User: What surface does this nanobody cover on its target, a bacterial DUF1697 domain-containing protein? The sequence may be only one domain of the full protein. Residues are numbered sequentially along each chain.
Target sequence: MARLFAFLRAINVGGHTVSMGRLQQVCTQLGCAGAETFLASGNVIFTSRSAGGAALEKRLATGLEAALGFPVDVFLRTPAELAALAGPHPFSAADEAEAHALFVGLLHAAPAAAAVDRIMTLRSATDDFHLRGRELWWLRRTQESAGKLVNGTFEKALGASATFRNVTTLRRLAARYGVGGA
Starting nanobody sequence: EVQLQASGGGLVQAGGSLRLSCAASGRVSSSDVFAWFRQAPGKEREFVTAIYGGGGGTSYTDSVKGRFTISRDNAKNTVYLEMNSLKPEDTAVYYCATRSAGFPGIDLEPGDFSYWGQGTQVTVSS

Co-folded model of the target and the binder:
Amino acid sequence: MARLFAFLRAINVGGHTVSMGRLQQVCTQLGCAGAETFLASGNVIFTSRSAGGAALEKRLATGLEAALGFPVDVFLRTPAELAALAGPHPFSAADEAEAHALFVGLLHAAPAAAAVDRIMTLRSATDDFHLRGRELWWLRRTQESAGKLVNGTFEKALGASATFRNVTTLRRLAARYGVGGA
Amino acid sequence: EVQLQASGGGLVQAGGSLRLSCAASGRVSSSDVFAWFRQAPGKEREFVTAIYGGGGGTSYTDSVKGRFTISRDNAKNTVYLEMNSLKPEDTAVYYCATRSAGFPGIDLEPGDFSYWGQGTQVTVSS
Repeated sequence: MARLFAFLRAINVGGHTVSMGRLQQVCTQLGCAGAETFLASGNVIFTSRSAGGAALEKRLATGLEAALGFPVDVFLRTPAELAALAGPHPFSAADEAEAHALFVGLLHAAPAAAAVDRIMTLRSATDDFHLRGRELWWLRRTQESAGKLVNGTFEKALGASATFRNVTTLRRLAARYGVGGA
Repeated sequence: EVQLQASGGGLVQAGGSLRLSCAASGRVSSSDVFAWFRQAPGKEREFVTAIYGGGGGTSYTDSVKGRFTISRDNAKNTVYLEMNSLKPEDTAVYYCATRSAGFPGIDLEPGDFSYWGQGTQVTVSS
């Protein structure tokens, strides 16, 4: 049995409201053993015999939609993957220290070269990007971006679904579950 | 281009109550997310509470659950924080902040919010 981290898209945004207690109940009914939630942004931690992967992501997304009445995409990460997200990132420490925020866009799969090219067209004086594996790293230098950077902008450029988390949240989650700390 | 004006702070005795207001102007939507943060002297700005748009519910840090209530009046573009049973450790500058519903950052860290009010001082005497 191994711990898995599920990052859900569309929870408590755009009128799709779910209590964390309800989310925990639904996940338990779908076979997510020992399901716990972390914050209200749709982070679920559970144990599984599976190492994750696309089949489990799709099964959970289908079950969540059926139970909740709206589409919910699911992005699974292993403890090792969360440790990497909480560890060294593609930007310098000086870049992060001076930035307004550092976000991670979680993807189902590594993007194709054309999708990477489209993302790089979004770079500006205010926003920088790196794609590494199946993560879109977004350095936001200022409170306001030079262009409109909403979730749809990124998904159109990627040609795929994504869910974003602040790197600080990922580090807190990793620390809470003893991931990457020893 | 959103402007936020926080008000309603003051000095109150422990056990007392205050009501903070955050008036928003500019390109504001009933779907936007509003939050209150606070910063005590020598400490980092910390999350207190948030209210999601479209009837999306609320979130509270543990230390204020049952004592603080966030609400919104969409007709006035104003968010309120009712603070009851105040304690000296609630002493801080309180900031309201907002982000659009379509913004990709969905966490409750300061960096997830794009527009900030100037803050209002709350002082709770023992």

Reply: It covers a mixed surface. Part is greasy and aromatic, with target Phe103, Trp138, Leu149, Val150, Phe154 and Phe164. Beside that lies a polar, positively charged stretch with target Ser41, Arg140, Arg165, Asn166, Thr169 and Arg172. The nanobody reaches it mostly through CDR3, its longest loop. The structures and the binding outcomes discussed here all come from a structure prediction model, not from experiments.

User: Take the starting design as the reference. The first candidate carries G57E in CDR2 and D107N in CDR3. How does it fare?

Reply: The pair is expected to hurt binding badly, so the reference stays. In the reference, binder Asp107 hydrogen-bonds to target Ser41 and Thr169 and to the backbone of Asn166, and it also lies against Arg165. Binder Gly57 only grazes target Thr17. The model finds no reliable placement for the candidate, so there are no new contacts to compare. Asparagine lacks aspartate's negative charge, which probably suits the neighborhood of Arg165, but the two substitutions can't be separated.

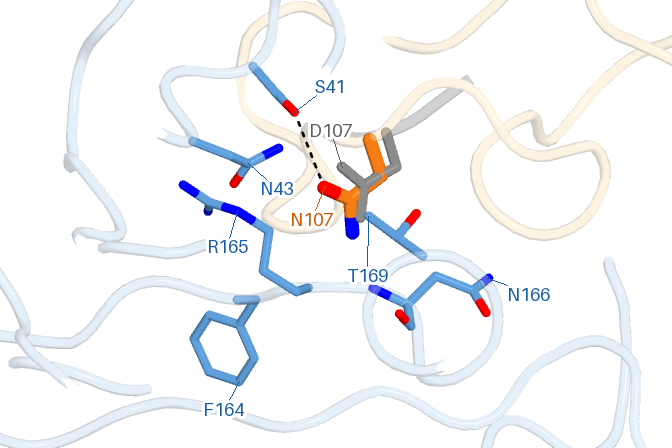
D107N, with the old side chain in gray, the new one in orange and target residues including Ser41, Arg165, Asn166 and Thr169 in blue. The close-ups each come from a single predicted structure, whose polar contacts are dashed; only those that persist from model to model count as bonds in the text.

User: Next come P104F and G105L, neighbors in CDR3.

Reply: Together they are computed to be very unfavorable, and the reference is unchanged. Binder Pro104 nestles among target Trp138, Leu149, Val150, Asn151, Phe154 and Phe164, while binder Gly105 makes only slight contact with target Phe103. Again the model offers no trustworthy pose for the candidate. Both new side chains are greasy, as is much of this surface, so the likelier problem is bulk. Which of the two matters more is unresolved.

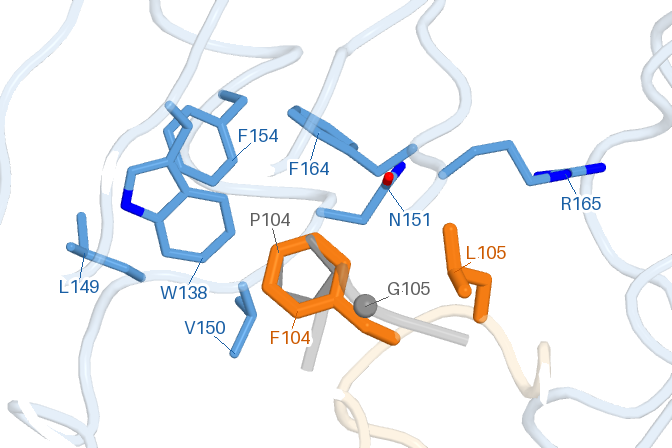
P104F and G105L beside target Trp138, Leu149, Val150, Phe154 and Phe164.

User: What about I106Q with G111Q, both in CDR3?

Reply: This candidate is expected to hurt, though less drastically, and it is not carried forward. Binder Ile106 sits against target Ser41 and Arg165. Gln106 instead hydrogen-bonds to Thr163 and to the backbones of Leu8, Ala10 and Ser41, and touches Arg9 as well as Arg165. Gln111 rests on target Ala101, but the backbone hydrogen bonds from binder positions 111 and 113 to target His100 vanish, as do the contacts of binder Glu109 with Asn166 and Thr168. The new polar contacts apparently don't repay those losses.

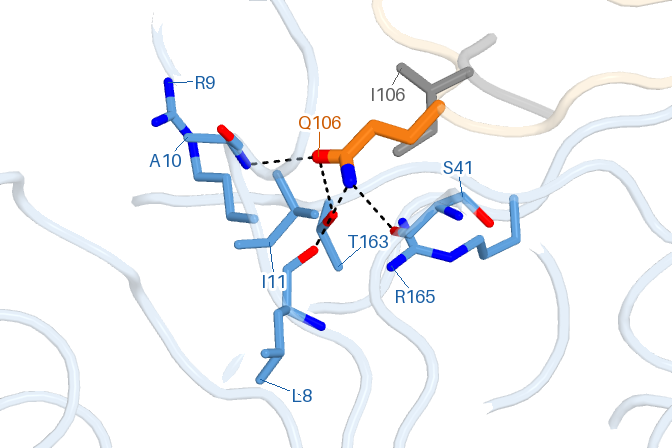
I106Q beside target Leu8, Ala10, Ser41, Thr163 and Arg165.

User: Then I106Y with G111N, on the same reference?

Reply: It is computed to be strongly unfavorable, leaving the reference in place. Tyr106 gives up target Ser41 and Arg165 for the aromatic patch of Phe103, Trp138 and Phe164. Asn111 keeps the backbone hydrogen bond to His100 and adds one from its side chain to that residue's backbone. Meanwhile binder Phe103 loses Trp138, binder Pro104 loses Leu149, and binder Asp112 loses target Phe103. A bulky tyrosine may be crowding side chains that already use this patch, though the pair leaves the blame unassigned.

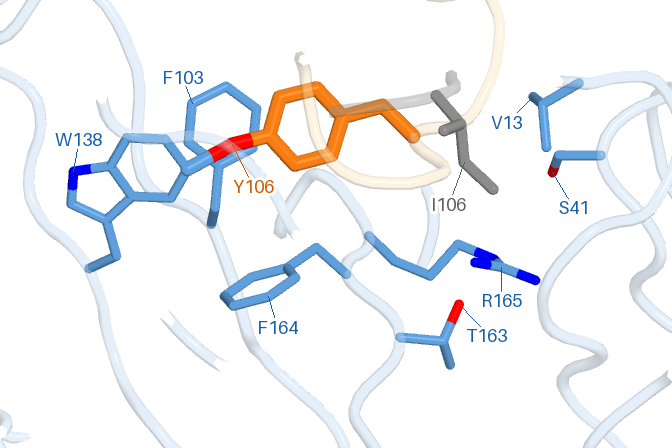
I106Y beside target Ser41, Phe103, Trp138, Phe164 and Arg165.

User: How about F103Y and G105F?

Reply: A large loss is predicted, so neither is kept. Binder Phe103 lies against target Phe103, Trp138 and Arg140; Tyr103 keeps only Arg140. Phe105 merely brushes target Phe164. The whole binding pose shifts: binder Asp107 gains a salt bridge with Arg165 and contact with Ser41 but drops its bond to the Asn166 backbone, and binder Gly102 loses its backbone pairing with Asn151. Tyrosine's added polarity may suit the greasy patch poorly, yet the bulk added at position 105 could equally be responsible.

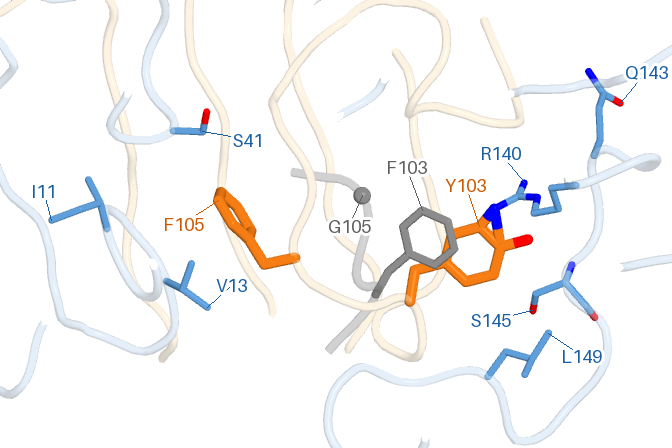
F103Y and G105F, with nearby target residues including Ser41, Arg140 and Leu149.

User: And F103K with G111H?

Reply: That is also expected to hurt severely, and the reference holds. The binder loses an aromatic side chain that rested on target Phe103, Trp138 and Arg140, along with the glycine whose backbone bonds to target His100. No dependable pose emerges to show what replaces them. A positively charged lysine near Arg140 is a plausible liability, but histidine's share can't be isolated.

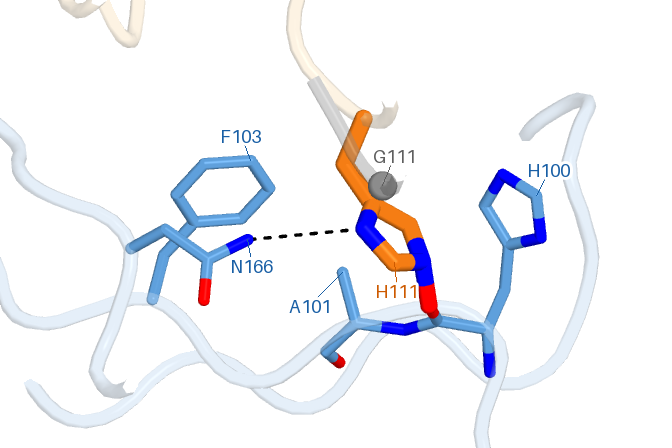
G111H beside target His100, Ala101, Phe103 and Asn166.

User: Now a single substitution, D112S, near the end of CDR3.

Reply: Alone, it is computed to be highly unfavorable, so Asp112 remains. That aspartate lies against target Phe103 and hydrogen-bonds to Asn166. Ser112 only skims Phe103 and Arg140. Elsewhere, binder Gly56 gains a backbone hydrogen bond to Thr17, while the one from binder Gly111 moves from His100 to Arg140, and binder Glu109 loses Thr168. Serine is smaller and uncharged, and losing the negative charge on this arginine-bearing surface may be costly.

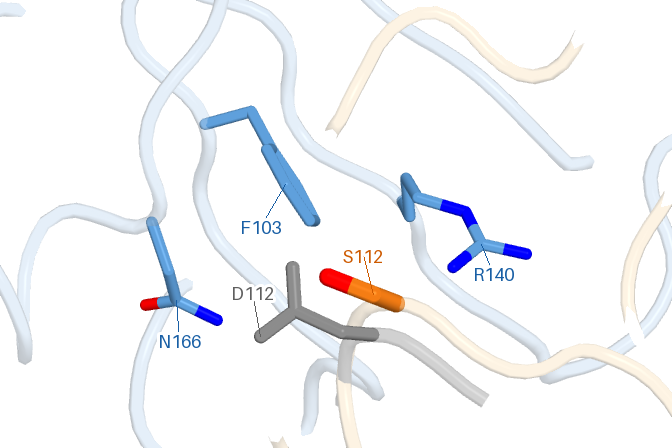
D112S beside target Phe103, Arg140 and Asn166.

User: Does G111S, tried alone, change anything?

Reply: It is predicted to be about neutral, and the reference keeps its glycine. Ser111 retains the backbone hydrogen bond to target His100, adds one to Asn166, and touches His100 and Ala101. Binder Glu109 also gains contact with Arg172, and Asp112 with Asn166. Against that, binder Asp107 loses its bond to Thr169 and Phe113 its backbone bond to His100. Gains and losses seem to cancel.

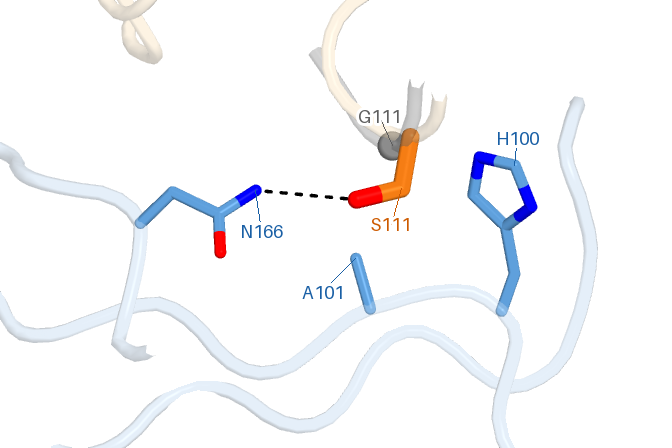
G111S beside target His100, Ala101 and Asn166.

User: Moving to CDR2, what does Y52L do?

Reply: No clear change is expected, so Tyr52 stays in the reference. The tyrosine makes only glancing contact with target Asn12 and Ala40, whereas Leu52 settles more firmly on Asn12 alone. Exchanging one modest contact for another probably matters little here.

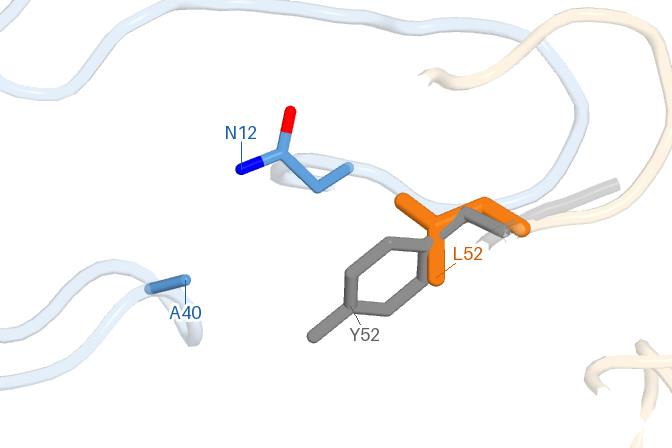
Y52L beside target Asn12 and Ala40.

User: Back in CDR3, I106W is tried by itself.

Reply: It is computed to be unfavorable, and Ile106 is retained. Trp106 leaves target Ser41 and Arg165 and rests on Val13 instead. Binder Glu1 also ends up near target Glu144, placing two negative charges close together. The larger side chain seems unable to take over isoleucine's place, and the like charges may add to the cost.

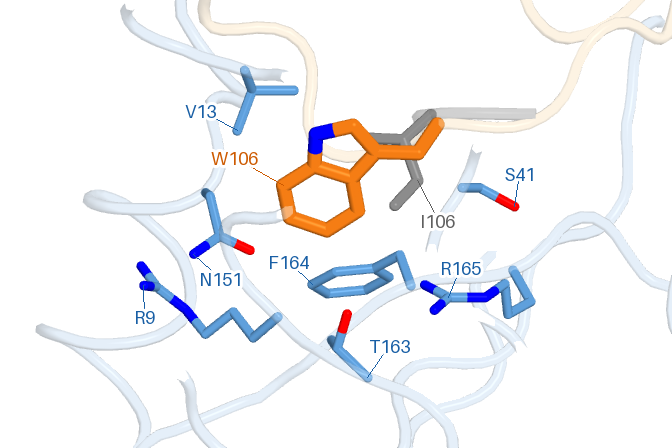
I106W beside target Val13, Ser41, Phe164 and Arg165.

User: What if only Gly105 is changed, through G105K?

Reply: The substitution is expected to hurt greatly, leaving the reference as it was. Gly105 has just a faint contact with target Phe103, and the model gives no reliable pose once lysine replaces it. With no partner substitution to share the blame, this suggests that the position itself tolerates a long side chain poorly, even though the glycine contributes little direct contact.

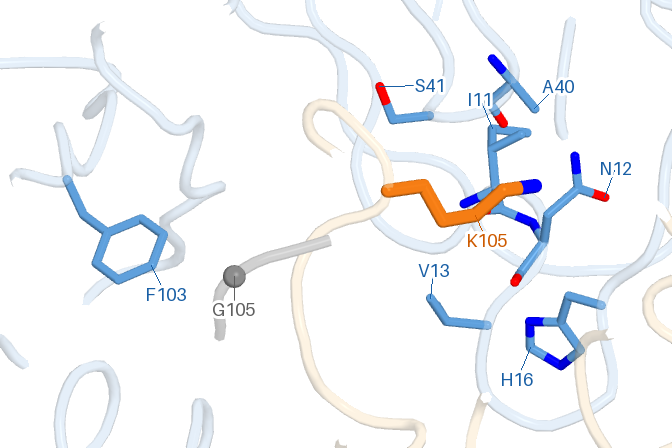
G105K laid onto the pose of the earlier design, beside target residues including Asn12, Ala40, Ser41 and Phe103.

User: The next candidate has L108F, also in CDR3.

Reply: L108F is expected to help, and it becomes part of the new reference. The contacts don't explain why. Neither Leu108 nor Phe108 holds a steady contact with the target, and some hydrogen bonds disappear: binder Asp107 to the Asn166 backbone, and binder Asp112 to Asn166. The backbone bond from binder Gly111 switches from His100 to Arg140. An effect within the binder's own loop is possible, but it isn't shown.

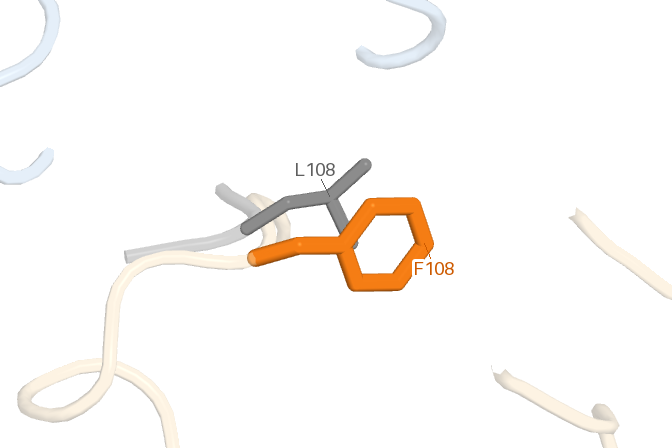
L108F, with no target residue close enough to be drawn.

User: With Phe108 in place, is D112S any different?

Reply: No, it is again computed to be very unfavorable, and Asp112 stays. In this reference Asp112 touches target Phe103 without bonding to Asn166, and Ser112 touches Phe103 too. Binder Asp107 trades its hydrogen bonds to Ser41 and Thr169 for one to the Asn166 backbone, while Phe108 gains contact with Ala40. The direct contacts at 112 therefore explain little; the lost negative charge is the reason that could fit both backgrounds.

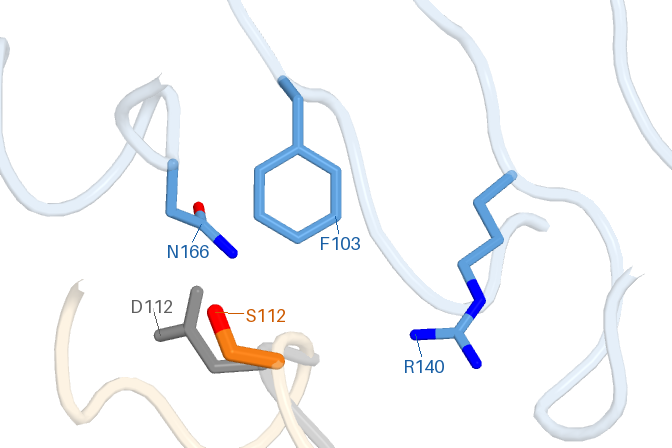
D112S in the design carrying Phe108, beside target Phe103, Arg140 and Asn166.

User: Now S100Y and G111S are added together to the Phe108 design.

Reply: The pair is expected to help, and both substitutions enter the reference. Ser100 barely reached target Val150; Tyr100 lies against Lys148 and Leu149 and hydrogen-bonds to the Leu149 backbone. Ser111 forms a backbone bond to His100, another hydrogen bond to Asn166, and contact with Ala101. Binder Asp107 regains the Asn166 backbone but loses its bond to Thr169. Tyrosine's size and mixed character suit its new neighbors, though this candidate alone can't divide the credit.

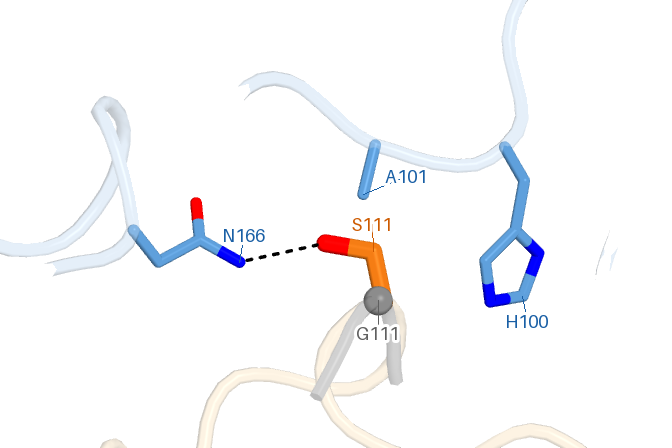
G111S in the design carrying Phe108, beside target His100, Ala101 and Asn166.

User: What about F34M, in CDR1?

Reply: It is predicted to make little difference, so Phe34 is kept. Neither side chain has a steady contact with the target, which fits a neutral result. Both are also greasy, making this a fairly mild exchange.

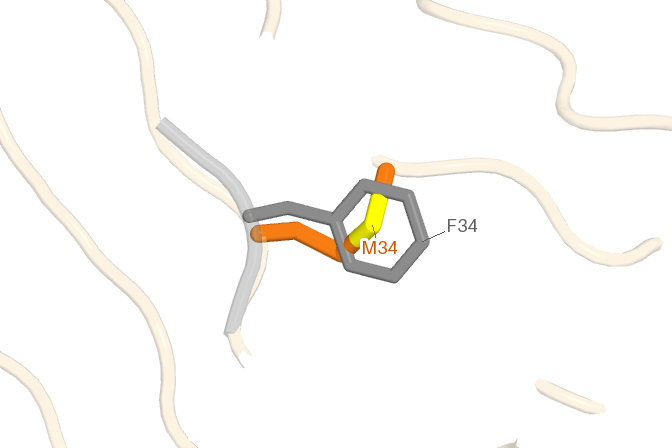
F34M, with no target residue close enough to be drawn.

User: And S111G, which returns that position to glycine while keeping Tyr100 and Phe108?

Reply: The reversal is computed to be roughly neutral, and the reference retains Ser111. Gly111 keeps the backbone bond to His100 but loses the serine's bond to Asn166 and contact with Ala101; binder Asp112 also loses contact with Asn166. Since removing the serine costs little, Tyr100 probably supplies most of the gain seen when the two arrived together.

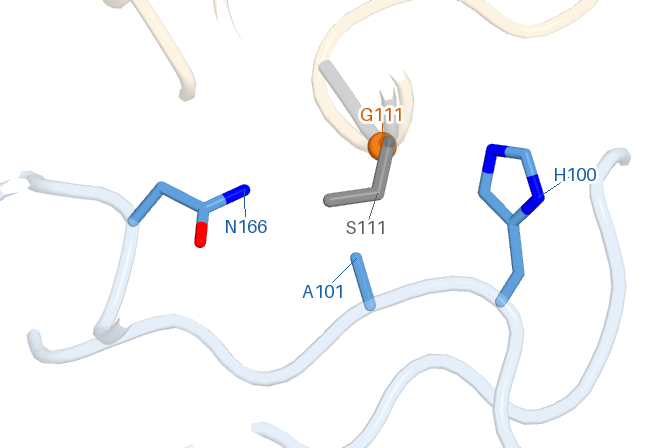
S111G beside target His100, Ala101 and Asn166.

User: Which design is the overall best, and what does this target want from a binder?

Reply: The best carries S100Y, L108F and G111S, and is predicted to be far better than the starting design.
Final nanobody sequence: EVQLQASGGGLVQAGGSLRLSCAASGRVSSSDVFAWFRQAPGKEREFVTAIYGGGGGTSYTDSVKGRFTISRDNAKNTVYLEMNSLKPEDTAVYYCATRYAGFPGIDFEPSDFSYWGQGTQVTVSS

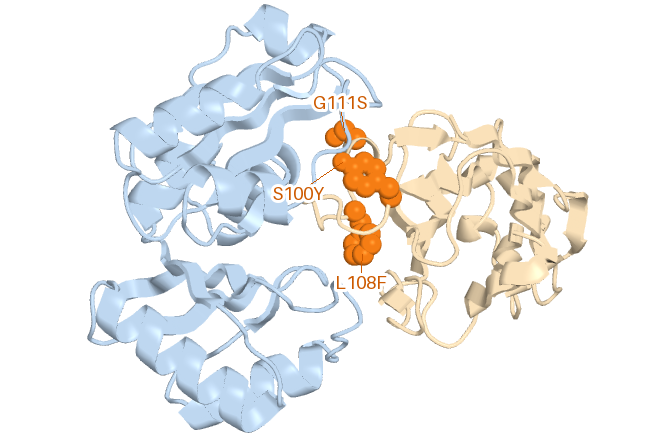
The whole final complex, with the target in pale blue, the binder in pale orange and the side chains that differ from the start as orange spheres.

The predictions favor a CDR3 that fills the greasy patch compactly and meets the polar side with negative charge. Binder Phe103 and Pro104 cover target Phe103, Trp138, Leu149, Val150, Phe154 and Phe164. Keeping an aromatic, nonpolar residue at 103 and a compact proline at 104 looks prudent, although their replacements were tested only in pairs. Position 105 favors glycine: lysine alone is predicted to be very harmful, and the pairs with leucine or phenylalanine agree.

At 106, isoleucine is favored over the larger tryptophan; glutamine and tyrosine also fare worse, but only alongside changes at 111. Aspartate is strongly favored over serine at 112, and probably worth keeping at 107, near Arg165. Glu109 forms a salt bridge with target Arg172, so a negative charge makes sense there, though no replacement was tried. Tyrosine at 100 is a promising way to reach Lys148 and Leu149. Phenylalanine at 108 is favored for reasons the contacts leave open, while serine and glycine look interchangeable at 111. The main things to avoid are bulk at 105, loss of charge at 112, and assuming that extra hydrogen bonds will make up for a disturbed loop.